Editing a minibinder against an Arthrobacter HtaA domain-containing protein

The surface that concerns us today belongs to an HtaA domain-containing protein from Arthrobacter. It is a largely hydrophobic stretch of strands and adjoining loops, with several charged side chains around it. A 68-residue minibinder covered it with two helices and an N-terminal loop.

Here is the target sequence, which may be one domain of the protein: MTATETLTRRNTGLVWGLKDSFLAYVAGCPDGTVELSPGTGQLPDGSFYFSPDPGAPPAALQFRGGVRLRAHGGMLDVCLADPRVDEVSGQPVLTAETWKDGVWQRISFADLSWLPAVAGTDDDGGDGTVRTLLAETRLHPEATALFDDTYPAGEVLSPLLVRTPLEDSNS

And here is the starting binder: SARMPPEHQEAVLDMLEEVLEIMFRHVRDKMEAAAGLSEEERRRLRREVEIYREFERRFLAFLESLEQ

Every structure was computed, and every verdict on binding came from assessing those modelled interfaces, with nothing measured.

At the start, the binder's loop ran along target G41 to P44. Its first helix crossed target Y49, L161 and L134, and its second reached from target L115 past P159 to D45. A script chose the edits, applying each pair to the best design so far, which I'll call the incumbent.

1. We began in the first helix with A11→S and V12→L. Both original residues rested on target Y49, and V12 also met target L43. The result was a large predicted loss, and the starting design stayed. The variant could not be placed reliably on the target. Leucine may have crowded a snug site, or serine may have been too polar, but the pairing left the cause open.

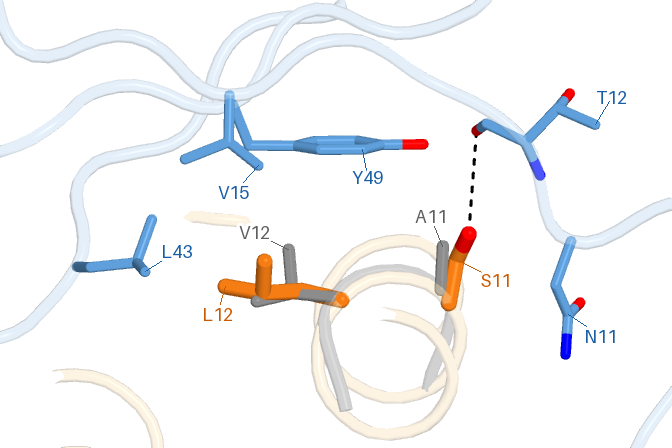
A11→S and V12→L beside target L43 and Y49, with old side chains gray, new ones orange and target residues blue. Dashes in these pictures mark polar contacts in a single prediction; the text goes by what most predictions agree on, which may be fewer bonds.

2. Next came M15→V and I51→H. Binder M15 reached among target G13, L14, V15, Y49, L161 and R163, while I51, in the second helix, lay against target L115, E136 and P159. The pair was predicted to diminish binding sharply and was dropped. No dependable arrangement of the complex emerged. Valine lacks methionine's reach and histidine is more polar than isoleucine, so either could have spoiled the hydrophobic packing.

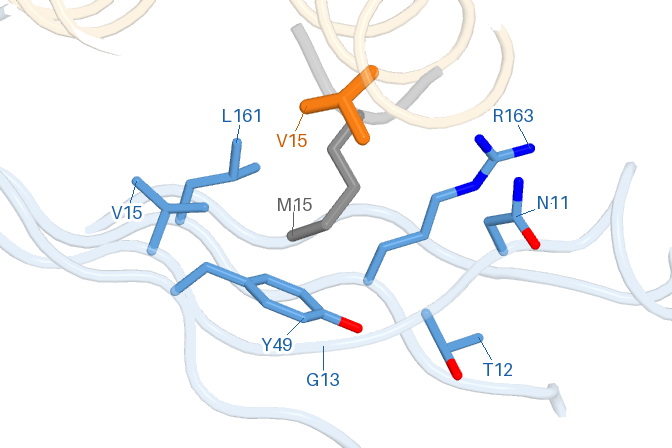
M15→V, overlaid on the incumbent's pose, near target V15, Y49, L161 and R163.

3. V19→I and I51→L changed one residue in each helix. Binder V19 touched target L134 and L161, and I51 sat between target L115, E136 and P159. By the model, this variant was far less likely to bind, and it was discarded. Its position was too uncertain for us to read contacts. Since both edits preserved hydrophobicity, I would infer that size or branching mattered at one site or both.

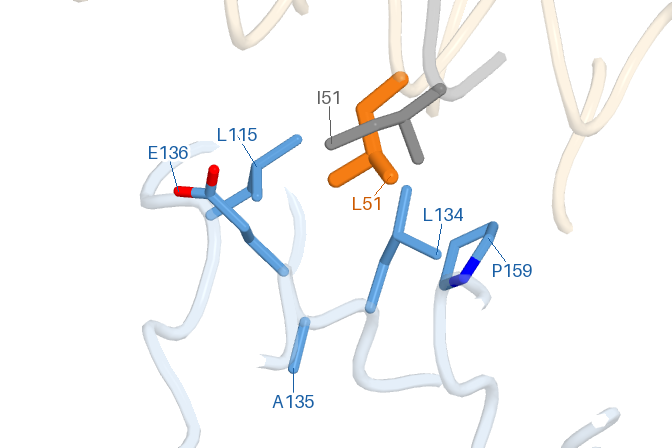
I51→L among target L115, L134, E136 and P159.

4. In the second helix, Y52→F removed a hydroxyl from a ring lying on target L134, and A61→G trimmed a residue that grazed target P44. Predicted binding was essentially unchanged, so the incumbent stayed. F52 had no consistent partner, and G61 remained marginal. Binder M23 picked up target L134, while binder E48 and F55 lost target L115 and L160, respectively. The new packing may have offset the losses.

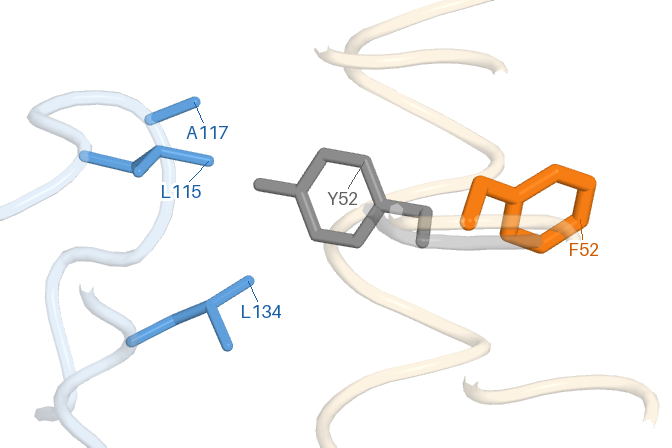
Y52→F near target L115, A117 and L134.

5. A2→L and A61→L enlarged two alanines. A2, in the binder's loop, rested on target P44, which A61 only brushed from the second helix. This brought a predicted gain, and the variant became the incumbent. L2 kept the contact with target P44, L61 reached target D45, and binder D14 now met target N11. The leucines plausibly covered more of this target loop, though neither could be credited alone.

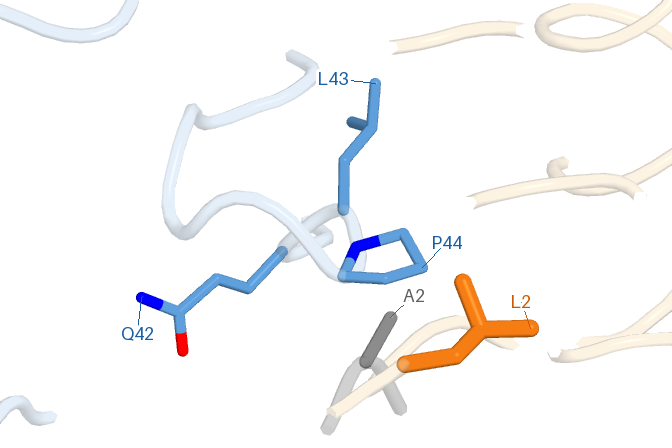
A2→L alongside target Q42, L43 and P44.

6. On that background came M4→V and D14→V. Binder M4 lay in the loop against target G41 and L43, and D14, in the first helix, touched target N11. The pair was predicted to boost binding and was carried forward. Both valines kept their predecessors' partners, so the contacts did not explain the gain. A less flexible side chain in the loop, or one less charge at the interface, might have helped.

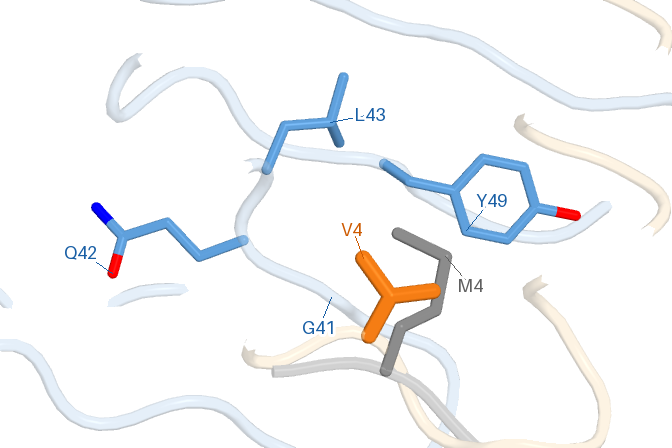
M4→V next to target G41, Q42, L43 and Y49.

7. E18→Q and I22→Q put two amides on the first helix. Binder E18 touched target T132 and formed a salt bridge with target R163, while I22 leaned on target V118 and T132. The prediction hardly moved, and neither edit was kept. Both glutamines contacted target T132, with Q22 hydrogen-bonding to its backbone. That bond may have compensated for losing the salt bridge, the V118 contact and binder M15's contact with target T12.

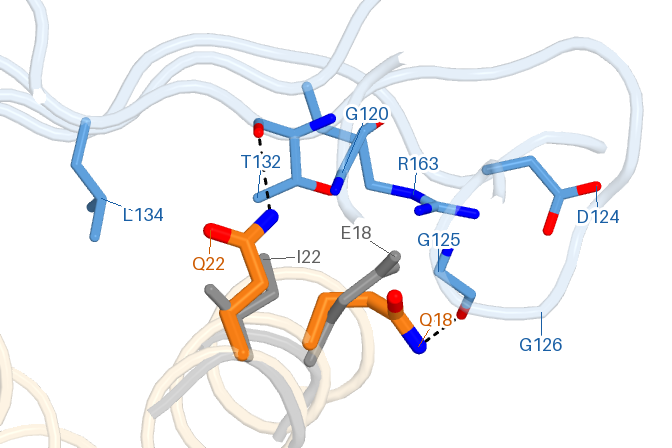
E18→Q and I22→Q near target T132, L134 and R163.

8. R25→E reversed a charge in the first helix, and S65→A removed a hydroxyl in the second. R25 had hydrogen-bonded to the backbone of target G120, and S65 had scarcely reached target P44. The model made this variant more likely to bind, and it took over as incumbent. A65 settled against target P44, whereas E25 only skimmed target V118. Alanine suits both a helix and a proline neighbor, which may have helped, but the contacts left the role of the charge reversal unclear.

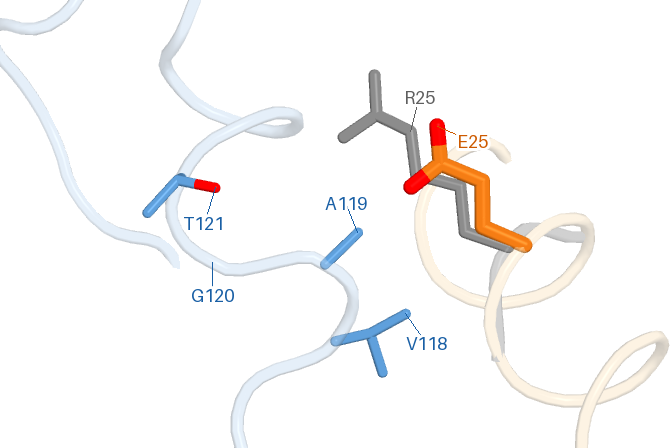
R25→E beside target V118, A119, G120 and T121.

9. Now consider E18→M with F62→I. Binder E18 had a hydrogen bond to target T132 and its salt bridge to target R163, and F62 lay on target P44. A large predicted loss followed, and the incumbent stood. There was no trustworthy placement to inspect. Trial 7 had given up the salt bridge without evident cost, so I would suspect the missing aromatic ring, or a nonpolar residue facing the target's polar T132 and R163.

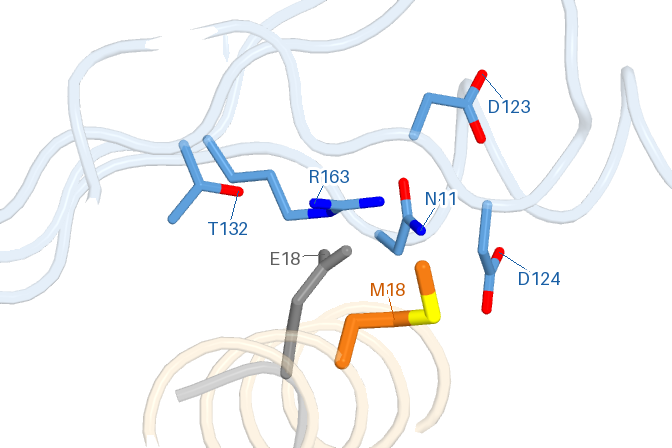
E18→M with target N11, T132 and R163.

10. H8→S shortened a binder loop residue that rested on target Y49. Its companion, M15→H, replaced the methionine lying along target T12 to V15 and against target Y49, L161 and R163. Together they were predicted to diminish binding greatly, and were set aside. The model found no convincing way to seat this variant. As in trial 2, losing a flexible, hydrophobic side chain at position 15 was a likely cause, though again it had not changed alone.

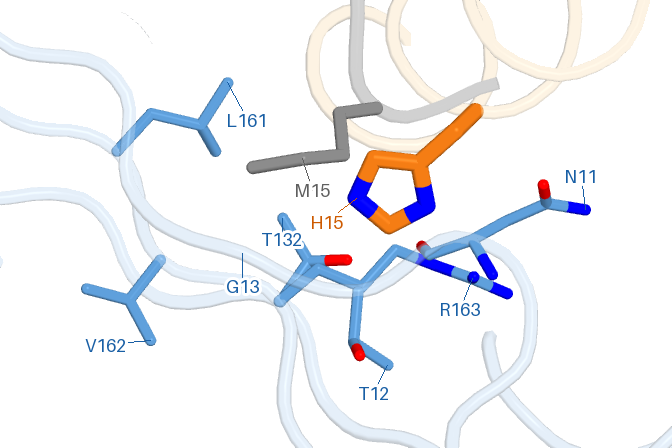
M15→H, superimposed on the incumbent's pose, near target T12, G13, L161 and R163.

11. R57→K and R58→G altered neighbors in the second helix. R57 made only glancing contact with target D20 and D45, while R58 formed a salt bridge with target D45 and a hydrogen bond with target S158. Predicted binding stayed about level, and the incumbent remained. K57 had no lasting contact, G58 hardly reached target D45, and binder A65 left target P44. Binder E54 also no longer sat close to target D45, so reduced repulsion may have balanced the lost bonds.

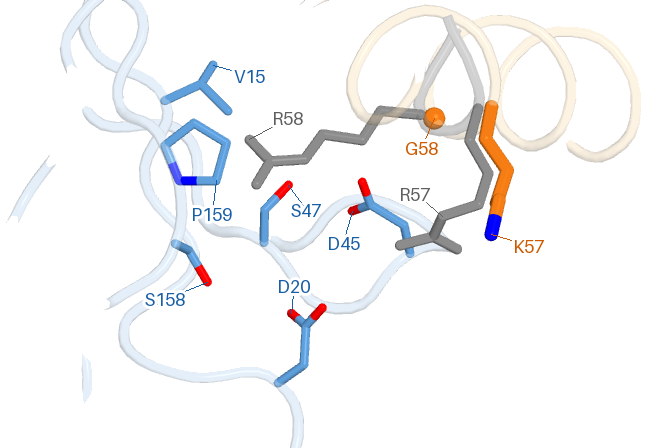
R57→K and R58→G near target D20, D45 and S158.

12. E10→N and H26→Y lay far apart on the first helix, where E10 touched target N11 and H26 touched target V118. There was no clear predicted gain or loss, so neither was adopted. N10 hydrogen-bonded to target N11, and Y26 rested on target V118. One ring apparently substituted for another, and the new hydrogen bond may simply have replaced one with water.

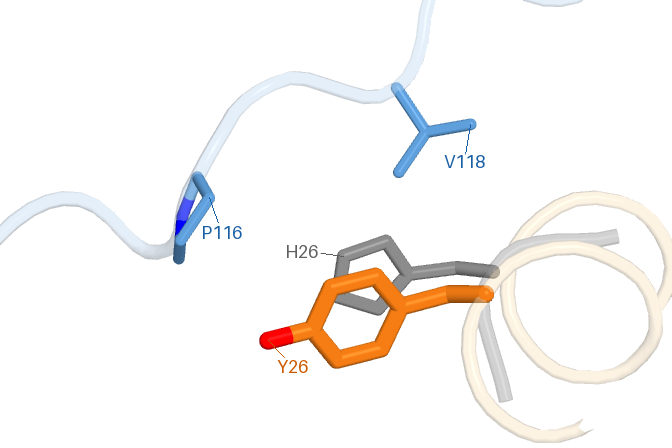
H26→Y beside target P116 and V118.

13. E10→Y and E18→S replaced two binder glutamates, the first against target N11 and the second bonded to target T132 and R163. By the model, the variant was about as likely to bind as the incumbent, which stayed. Y10 still met target N11, and S18 kept a hydrogen bond to target T132. Binder L16 gained target L43, binder A11 lost its bond to target N11 and its packing on target Y49, and binder R47 lost its salt bridge to target E136. A small polar residue seemed sufficient at position 18.

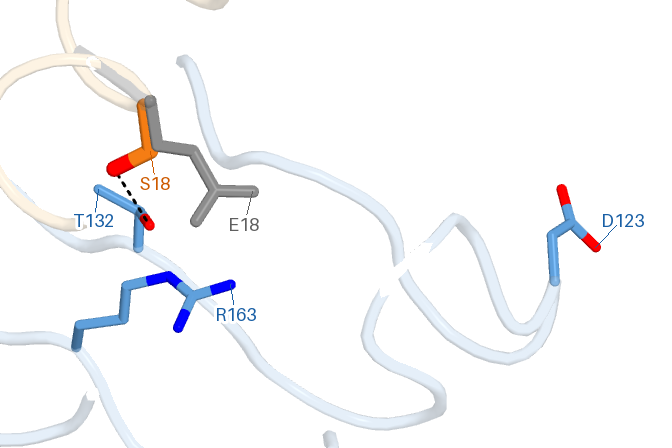
E18→S near target D123, T132 and R163.

14. Then came H8→I and I22→V. Binder H8 lay against target Y49, and I22 spanned target V118 and T132. The outcome was a predicted loss, and both edits were dropped. I8 still touched target Y49, but V22 reached only target V118, and binder A11 lost its backbone hydrogen bond to target N11. Glutamine at position 22 had kept hold of target T132 in trial 7, so valine may have been too short. Replacing the histidine ring could also have contributed.

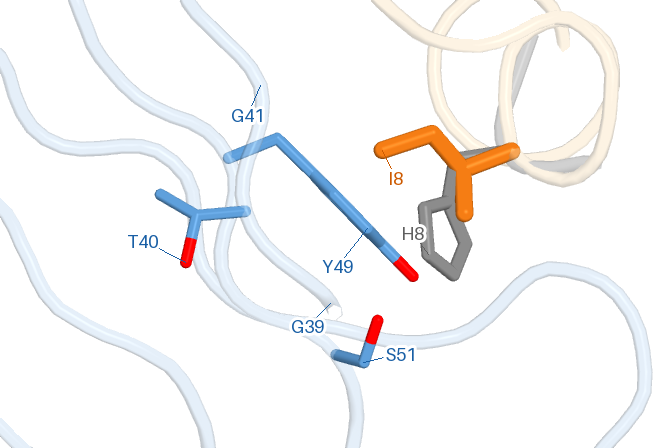
H8→I among target G39, G41, Y49 and S51.

15. E18→H and H26→V revisited the first helix, where E18 bonded to target T132 and R163 and H26 rested on target V118. Modelled binding was much the same, leaving the incumbent in place. H18 hydrogen-bonded to both of the glutamate's partners, V26 kept target V118, and binder I22 and E25 gained contact with target T121. This again suggested that position 18 could manage without a negative charge.

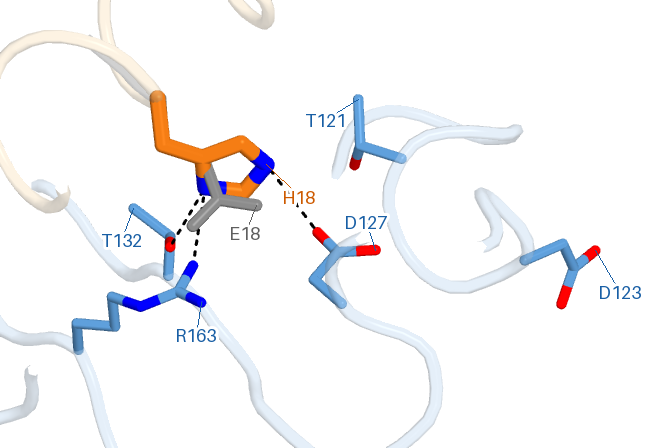
E18→H near target T121, T132 and R163.

16. H26→Y was paired with A33→R, also in the first helix. H26 touched target V118, while A33 had no regular partner on the target. The edits were predicted to leave binding about where it was, and were not kept. Y26 lay on target V118, and R33 made no stable contact. Position 26 appeared tolerant, and position 33 was probably too remote to matter.

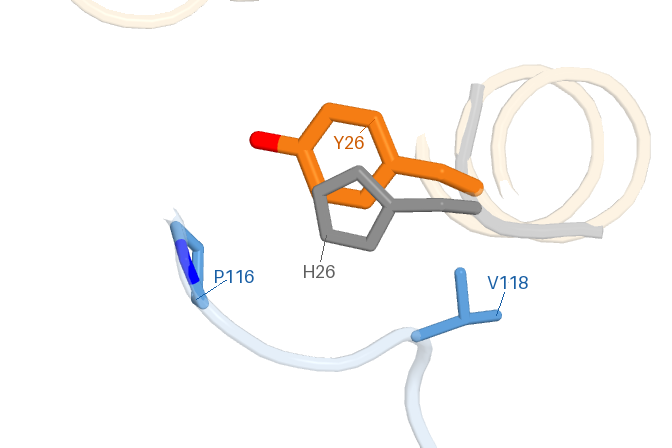
H26→Y with target P116 and V118.

The best design, then, was the incumbent from trial 8, carrying A2→L, M4→V, D14→V, R25→E, A61→L and S65→A. It showed a large predicted gain over the start, and its interface was modelled with confidence.

Here is its sequence: SLRVPPEHQEAVLVMLEEVLEIMFEHVRDKMEAAAGLSEEERRRLRREVEIYREFERRFLLFLEALEQ

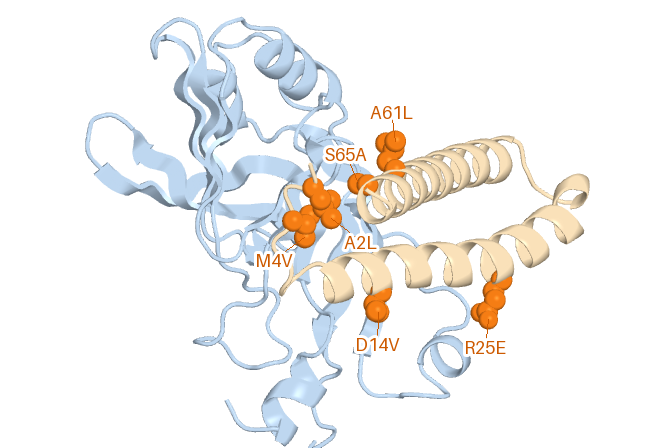
The whole final complex, with the target pale blue, the binder pale orange and side chains that differ from the start as orange spheres.

So what did this target want from a binder? The predictions favored a closely fitted hydrophobic center. Binder A11 and V12 sat on target Y49, the long M15 reached between target Y49 and L161, V19 and F55 covered target L134 and L161, and I51 met target L115 and P159. F55 was never edited, so its case rested on contacts alone.

Around that center, the predictions favored nonpolar side chains: binder L2, L61, F62 and A65 over target P44 and D45, and valines at binder positions 4 and 14. Facing target T132, they accepted several polar residues at binder position 18, and seemed to prefer something longer than valine at 22. Binder positions 10 and 26 were permissive, and individual salt bridges appeared dispensable.

What the predictions discouraged was reshaping the center, even with similar hydrophobic residues, or making it more polar. Removing the rings of binder H8 or F62 also accompanied predicted losses. Because the edits came in pairs, please take each of these single-position preferences as an inference.